# Reading a Nanobody Interface on Lmo2707, Residue by Residue

The target is the Lmo2707 protein from Bacillota, and the binder is a nanobody. Residues are numbered sequentially along each chain as shown, not by an antibody numbering scheme.

Target sequence: MIILNCPMKRDYITELLETYDKDGVTFKKIDEKGMKLTFETNIEDEEKAAKIAKETIKATEIGSVLYFQVSVG

Starting nanobody: QVQLVESGGGLVQVGGSLRLSCVVSGSYSSFQILGWYRQAPGKRREMVADIFSSGKTFYAGSVKGRFTISRDNAKKTSYLQMNNVKPEDTGVYYCRLLSSGDYWGQGTQVTVSS

Every structure and every outcome below was computed, and no laboratory experiment has checked any of them.

## CDR2 and CDR1 against the target's helical residues

The first variant carried the substitution aspartate 50 to serine, in CDR2 of the nanobody. Asp50 made a hydrogen bond to Tyr12 of the target.

This variant is expected to be a much weaker binder, so Asp50 stayed. The model gave no reliable placement for Ser50, and its contacts cannot be described. Serine is shorter and uncharged, and probably replaces aspartate poorly as a partner for the target's tyrosine.

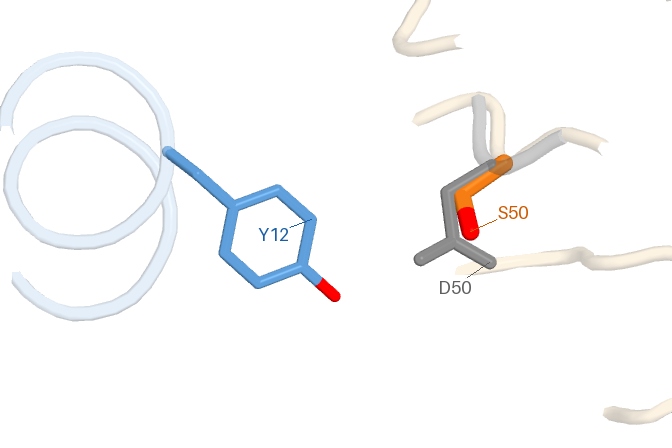
Aspartate 50 to serine, with the old side chain in gray, the new one in orange and target residue Tyr12 in blue, the variant laid onto the earlier design's pose. Only one of the repeated predictions is pictured each time, with dashes for its possible hydrogen bonds; a bond that most other predictions lack is treated as absent in the text.

The next substitution was glutamine 32 to tyrosine, in CDR1. The Gln32 side chain hydrogen-bonded to the backbone of target Leu16 and to target Thr19, and also packed against Thr19.

Predicted binding was reduced, and the running best kept Gln32. The position of Tyr32 was too uncertain to interpret. A likely reason is that a bulky aromatic ring cannot stand in for a compact amide that was bonding to two target residues.

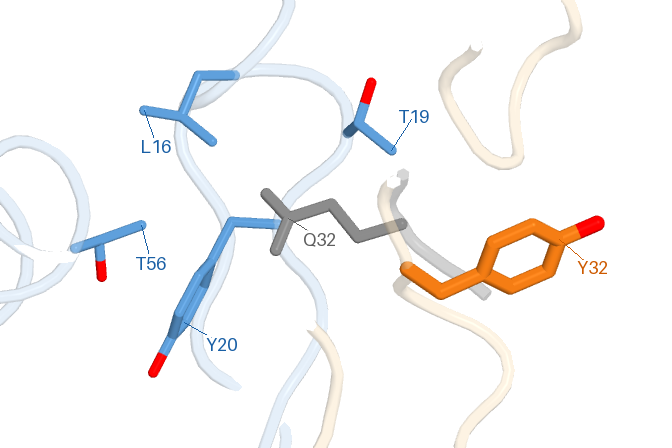
Glutamine 32 to tyrosine, drawn with target residues Leu16, Thr19, Tyr20 and Thr56.

Back in CDR2, serine 54 was changed to isoleucine. Ser54 had hydrogen-bonded to Glu15 of the target.

The substitution is predicted to destabilize the complex strongly, and it was not carried forward. No trustworthy pose emerged for Ile54. Its side chain is purely hydrocarbon and cannot hydrogen-bond to the target's glutamate, which may account for much of the loss.

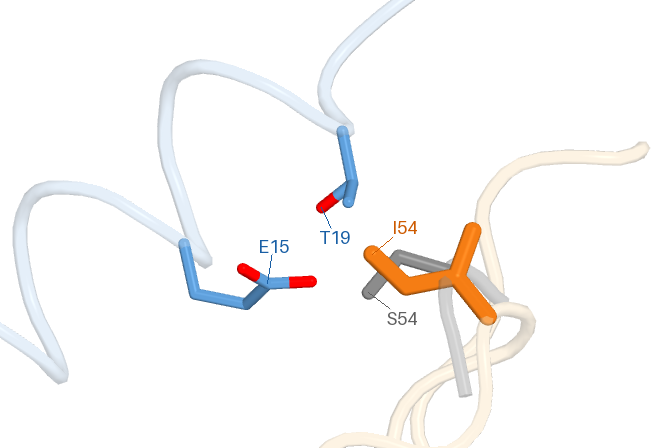
Serine 54 to isoleucine, drawn with target residues Glu15 and Thr19.

Phenylalanine 52 to tyrosine came next, also in CDR2. Phe52 packed against four target residues: Tyr12, Glu15, Leu16 and Thr19. The substitution keeps the aromatic ring and adds one hydroxyl group.

The modelled interface deteriorated badly, and Phe52 was retained. The model could not place Tyr52 with confidence. The added polar group is probably unwelcome where a wholly nonpolar ring had been packed.

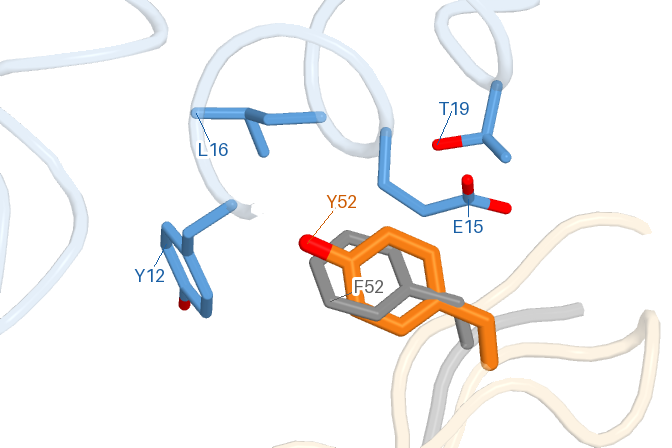
Phenylalanine 52 to tyrosine, drawn with target residues Tyr12, Glu15, Leu16 and Thr19, the variant laid onto the earlier design's pose.

## CDR2, CDR1 and the CDR3 loop

Two substitutions were then made together: phenylalanine 58 to tyrosine in CDR2 and serine 99 to proline in CDR3. Phe58 packed against target residues Asp11, Tyr12 and Glu15, while the backbone of Ser99 hydrogen-bonded to target Lys22.

Predicted binding was essentially unchanged, and the running best kept both original residues. The Tyr58 side chain hydrogen-bonded to the backbone of target Asp11 and still packed against Tyr12 and Glu15. Pro99 lost the bond to Lys22 and only grazed target Tyr20. A gain at 58 may have offset a loss at 99, but the pair cannot be separated.

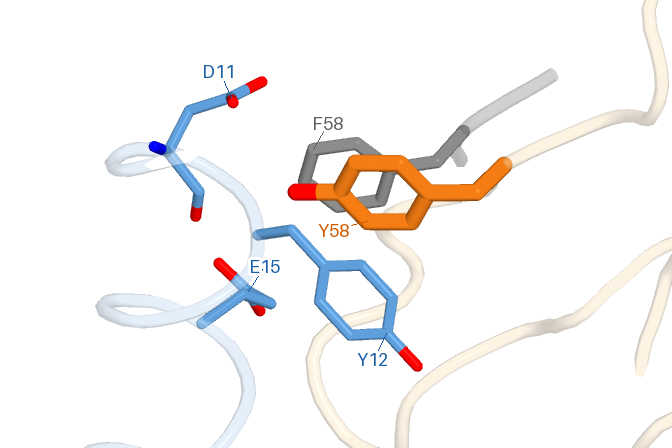
Phenylalanine 58 to tyrosine, drawn with target residues Asp11, Tyr12 and Glu15.

Another pair followed: isoleucine 33 to leucine in CDR1 and serine 99 to glycine in CDR3. Ile33 made only light contact with target residues Tyr12, Leu16 and Thr60. Ser99 still had its backbone hydrogen bond to target Lys22.

This variant is expected to be a stronger binder, and it became the running best, now with Leu33 and Gly99. The contacts do not explain why: Leu33 made slight contact with Tyr12 alone, and Gly99 kept only a light touch on Lys22. The improvement belongs to the pair, not to either substitution.

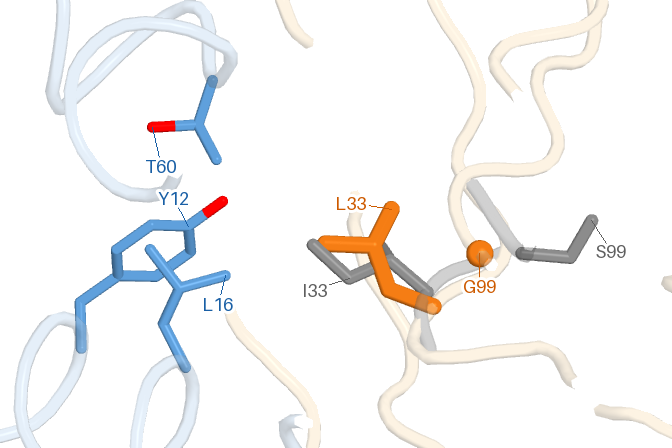
Isoleucine 33 to leucine and serine 99 to glycine, drawn with target residues Tyr12, Leu16 and Thr60.

Position 52 was then changed from phenylalanine to glycine. In the running best, Phe52 still packed against target Tyr12, Glu15, Leu16 and Thr19.

Affinity is expected to be greatly reduced, and Phe52 remained in place. The local arrangement around Gly52 was not predicted reliably. Glycine has no side chain to pack, so the loss of the ring's contact surface is the probable cause.

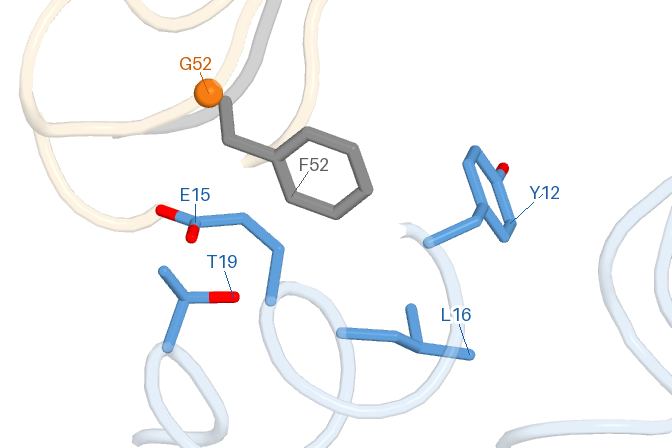
Phenylalanine 52 to glycine, drawn with target residues Tyr12, Glu15, Leu16 and Thr19, the variant laid onto the earlier design's pose.

Aspartate 102 to valine, in CDR3, tested a residue with no steady contact to the target.

The substitution is predicted to stabilize the complex by a large margin, and Val102 joined the running best. Val102 itself only brushed target Ala59. Elsewhere, the nanobody's Ser30 now packed against target Lys22, Gln32 gained a hydrogen bond to Lys22, and Arg96 packed against Thr60, while Met47 lost its packing on target Glu61 and Ile62. Removing a negative charge may have helped indirectly, but the direct contacts at 102 do not account for so large an effect.

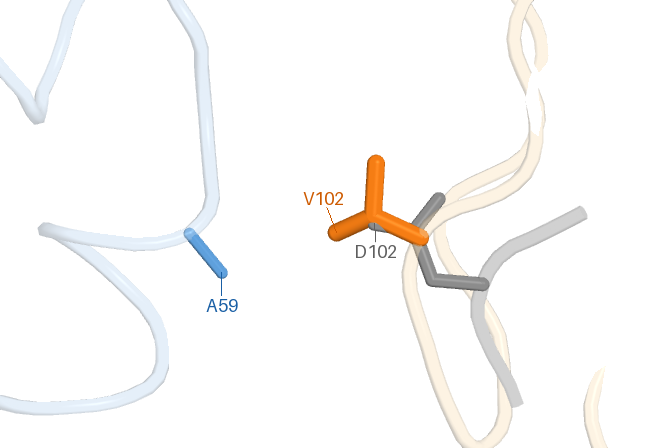
Aspartate 102 to valine, drawn with target residue Ala59.

## CDR1 and CDR3 around target Lys22

The next variant combined tyrosine 28 to phenylalanine in CDR1 with serine 100 to lysine in CDR3. Tyr28 had no steady contact with the target, and Ser100 only skimmed target Lys22.

Predicted binding did not noticeably change, so the running best stayed as it was. Phe28 also lacked a steady contact, and Lys100 touched Lys22 as lightly as serine had. With so little contact before or after, a small effect is unsurprising.

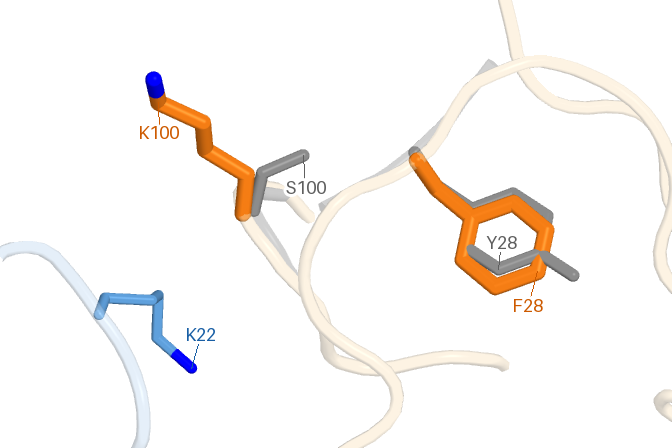
Serine 100 to lysine and tyrosine 28 to phenylalanine, drawn with target residue Lys22.

Glutamine 32 was next replaced by leucine. By this stage the Gln32 side chain hydrogen-bonded to the backbone of target Leu16 and to target Thr19 and Lys22, as well as packing against Thr19.

The variant is expected to be a much weaker binder, and Gln32 was kept. Leu32 held no steady contact with the target, although the nanobody's Leu98 newly packed against target Ala59. Leucine is similar in size but has no polar group, so the lost hydrogen bonds are the likeliest explanation.

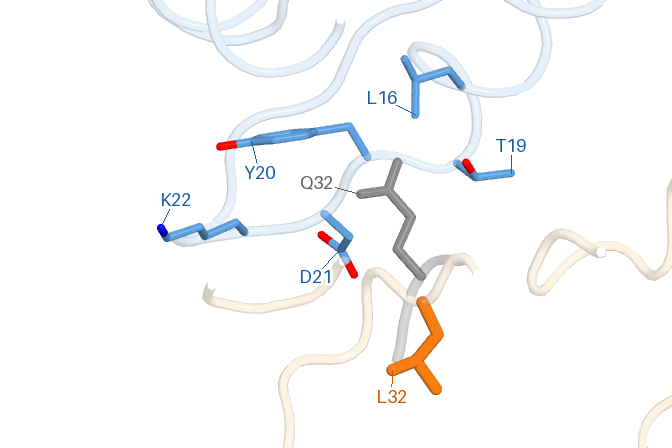
Glutamine 32 to leucine, drawn with target residues Leu16, Thr19, Tyr20, Asp21 and Lys22.

Serine 100 to lysine was then tried alone, again starting from a residue that made only light contact with target Lys22.

The modelled interface was about as good as before, and Ser100 stayed in the running best. Lys100 also met Lys22 only lightly. This isolates the substitution: position 100 appears to tolerate either side chain, probably because neither is firmly engaged. It also suggests that tyrosine 28 to phenylalanine had contributed little in the earlier pair.

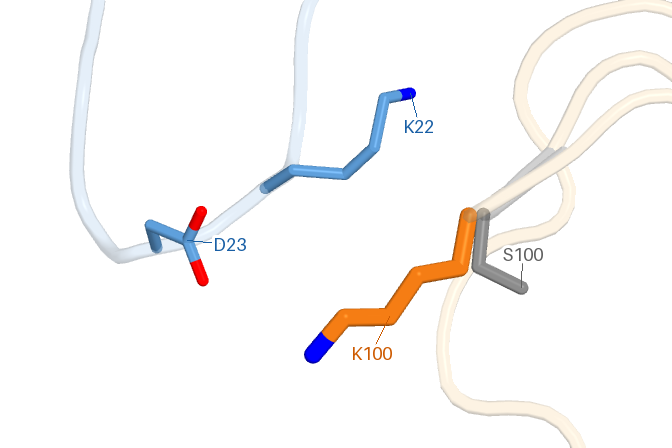
Serine 100 to lysine alone, drawn with target residues Lys22 and Asp23.

Phenylalanine 31 to leucine, in CDR1, replaced an aromatic ring that had only a marginal contact with target Asp21.

The substitution is expected to enhance affinity, and Leu31 entered the running best. Its own contact with Asp21 was just as slight. Two contacts were even lost elsewhere, Ser30 packing on target Lys22 and Arg96 packing on target Thr60. The contacts therefore leave this improvement unexplained.

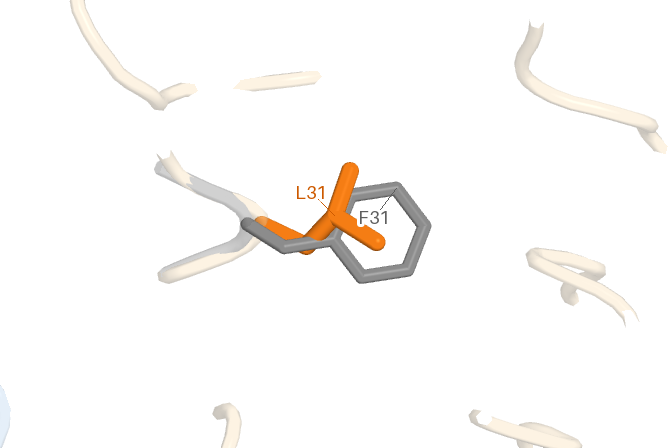
Phenylalanine 31 to leucine, with no target residue close enough to be drawn.

Glycine 99 to glutamine put a long polar side chain into CDR3. In the running best, the backbone of Gly99 hydrogen-bonded to target Lys22.

The complex is predicted to be strongly destabilized, and Gly99 was retained. Gln99 had no steady contact. Gln32 lost its bond to target Lys22, and Arg96 lost its bond to the backbone of target Ala59. In exchange, Leu98 packed against target Ala59 and Thr60, and Ser100 against Lys22. The larger side chain probably displaced the loop, at the cost of polar contacts that the new packing did not repay.

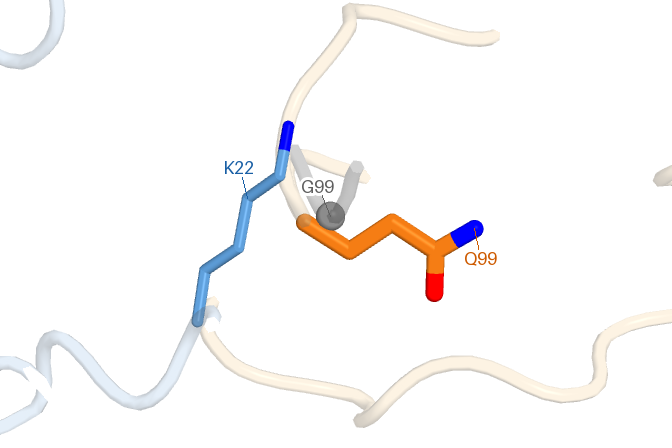
Glycine 99 to glutamine, drawn with target residue Lys22.

## CDR3 and CDR1 at the edges of the site

Arginine 96 to glutamate reversed a charge in CDR3. The Arg96 side chain hydrogen-bonded to the backbone of target Ala59.

Predicted binding was greatly reduced, and Arg96 stayed. Glu96 could not be positioned dependably. A negative side chain is probably a poor fit on a target surface that already includes Asp11, Glu15 and Glu61.

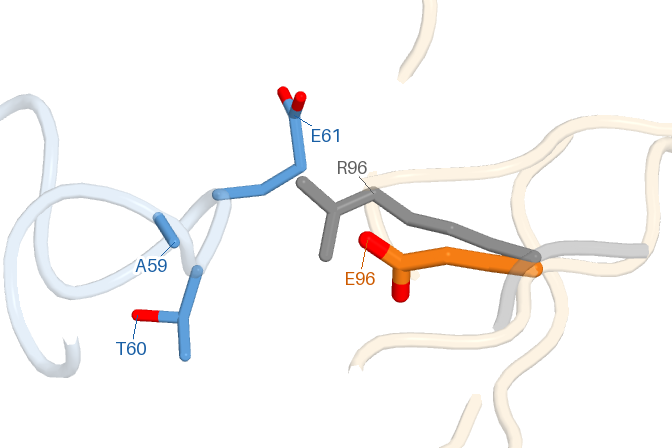
Arginine 96 to glutamate, drawn with target residues Ala59, Thr60 and Glu61, the variant laid onto the earlier design's pose.

A further pair joined phenylalanine 58 to histidine in CDR2 with leucine 98 to phenylalanine in CDR3. Phe58 packed against target Asp11, Tyr12 and Glu15; Leu98 lightly touched target Leu16, Thr56, Ala59 and Thr60.

The modelled interface became far worse, and neither substitution was kept. His58 packed against target Tyr12 and Ile62, losing Asp11 and Glu15, and the nanobody's Asp50 no longer packed against Tyr12. Phe98, by contrast, packed firmly against all four residues that Leu98 had touched. Weaker packing by the more polar histidine may have contributed, but the pair does not show which substitution did the harm.

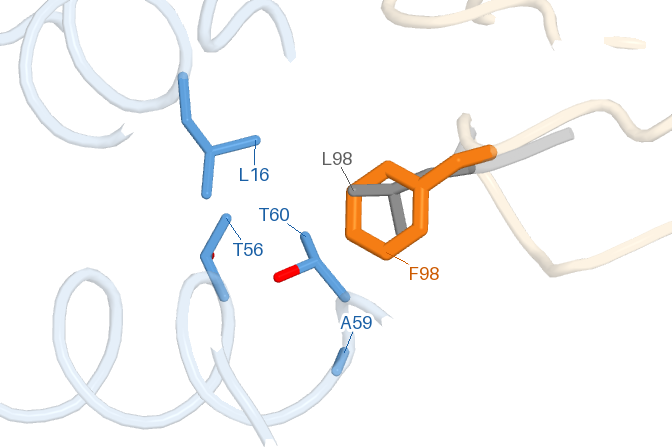
Leucine 98 to phenylalanine, drawn with target residues Leu16, Thr56, Ala59 and Thr60.

Serine 30 to asparagine, in CDR1, enlarged a polar residue that hydrogen-bonded to target Asp21.

This variant is expected to be a weaker binder, and Ser30 was kept. The Asn30 side chain bonded to the backbone of Asp21 instead. Around target Lys22, Gln32 and the backbone of Gly99 lost their hydrogen bonds, while the backbone of Ser100 gained one. The extra bulk may have disturbed this polar network.

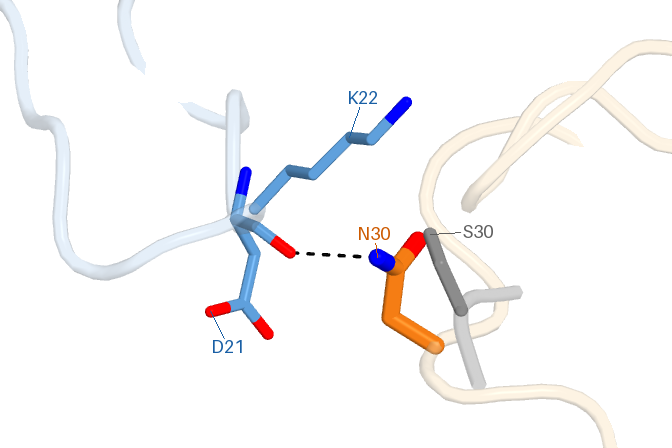
Serine 30 to asparagine, drawn with target residues Asp21 and Lys22.

## The CDR2 aromatic pair

Both CDR2 phenylalanines were then replaced at once: phenylalanine 52 to glutamine and phenylalanine 58 to methionine. Phe52 packed against target Tyr12, Glu15, Leu16 and Thr19, and Phe58 against Asp11, Tyr12 and Glu15.

Affinity is expected to fall sharply, and both rings were retained. Neither new side chain had a dependable pose. Losing two aromatic surfaces together is a plausible cause, though the shares of the two substitutions cannot be divided.

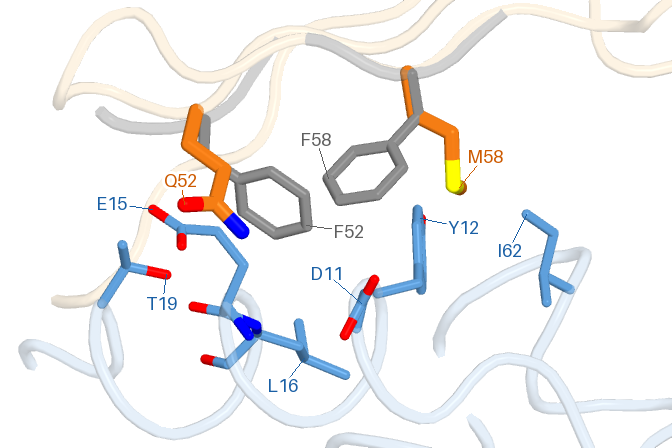
Phenylalanine 52 to glutamine and phenylalanine 58 to methionine, drawn with target residues Asp11, Tyr12, Glu15, Leu16, Thr19 and Ile62, the variant laid onto the earlier design's pose.

Phenylalanine 52 to arginine placed a long, positively charged side chain where the ring had packed against target Tyr12, Glu15, Leu16 and Thr19.

The variant is predicted to bind much more weakly, so Phe52 was kept. The model left the placement of Arg52 unresolved. Even with target Glu15 nearby, a positive charge apparently did not make up for the lost nonpolar ring.

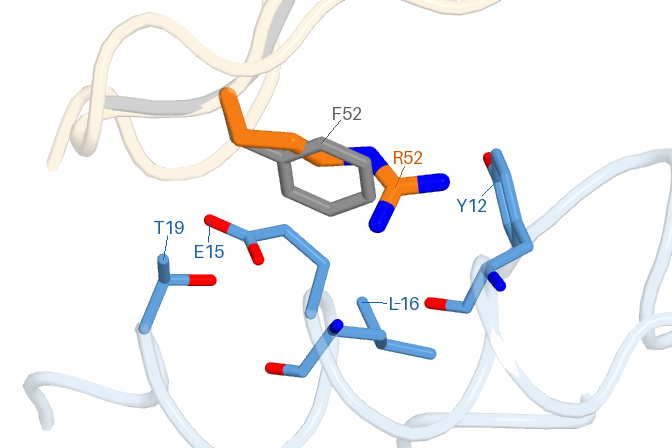
Phenylalanine 52 to arginine, drawn with target residues Tyr12, Glu15, Leu16 and Thr19, the variant laid onto the earlier design's pose.

Phenylalanine 58 to threonine exchanged a large ring for a small, partly polar side chain. Phe58 was packing against target Asp11, Tyr12 and Glu15.

Predicted binding was reduced, and Phe58 stayed in the running best. Thr58 packed only against Tyr12. Met47 of the nanobody gained packing on target Ile62, but this evidently did not compensate. The smaller side chain probably covers too little of the target.

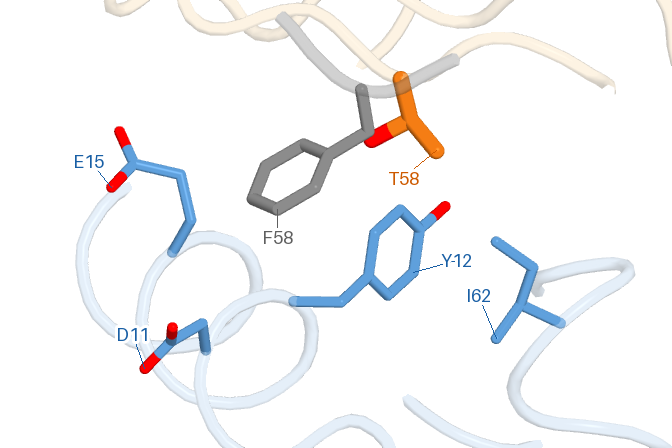
Phenylalanine 58 to threonine, drawn with target residues Asp11, Tyr12, Glu15 and Ile62.

## The resulting design and what the target wants

The overall best is the variant that introduced Leu31. It also carries Leu33, Gly99 and Val102, and is expected to be a far stronger binder than the starting nanobody.

Final nanobody: QVQLVESGGGLVQVGGSLRLSCVVSGSYSSLQLLGWYRQAPGKRREMVADIFSSGKTFYAGSVKGRFTISRDNAKKTSYLQMNNVKPEDTGVYYCRLLGSGVYWGQGTQVTVSS

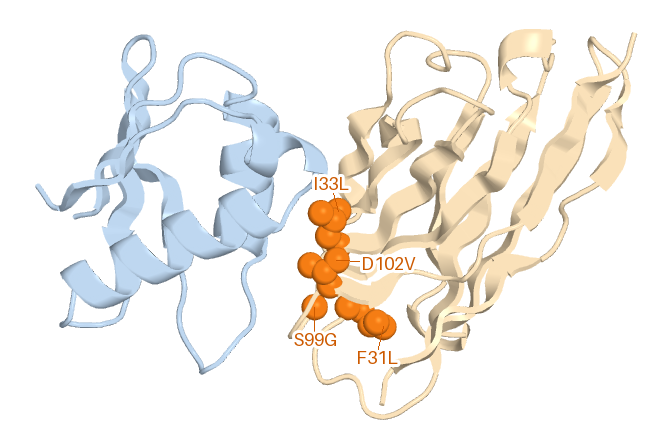
The whole final complex, with the target in pale blue, the binder in pale orange and the side chains that differ from the start as orange spheres.

The predictions favor a nonpolar aromatic core in CDR2. Position 52 wants phenylalanine: tyrosine, glycine and arginine each did much worse, as did glutamine in a pair. Position 58 also favors a large aromatic ring over threonine. Tyrosine may be acceptable there, but it was tried only alongside another substitution, as were histidine and methionine.

Around that core, the predictions favor compact polar side chains with specific partners: Asp50 for target Tyr12, Ser54 for Glu15, Gln32 for Leu16, Thr19 and Lys22, and Ser30 for Asp21. Avoid replacing Gln32 with a bulky ring or a nonpolar chain, or enlarging Ser30 to asparagine. In CDR3, keep Arg96 positive, and keep position 99 small rather than giving it glutamine's long side chain. The benefit of Gly99 itself remains tied to Leu33.

Not every helpful position touches the target firmly. Val102 in place of aspartate gave a large predicted gain and Leu31 in place of phenylalanine a plain one, both with only slight direct contact. Position 100 tolerates serine or lysine. A sensible plan is to protect the aromatic core and its polar partners, and to explore substitutions at the lightly engaged positions around them.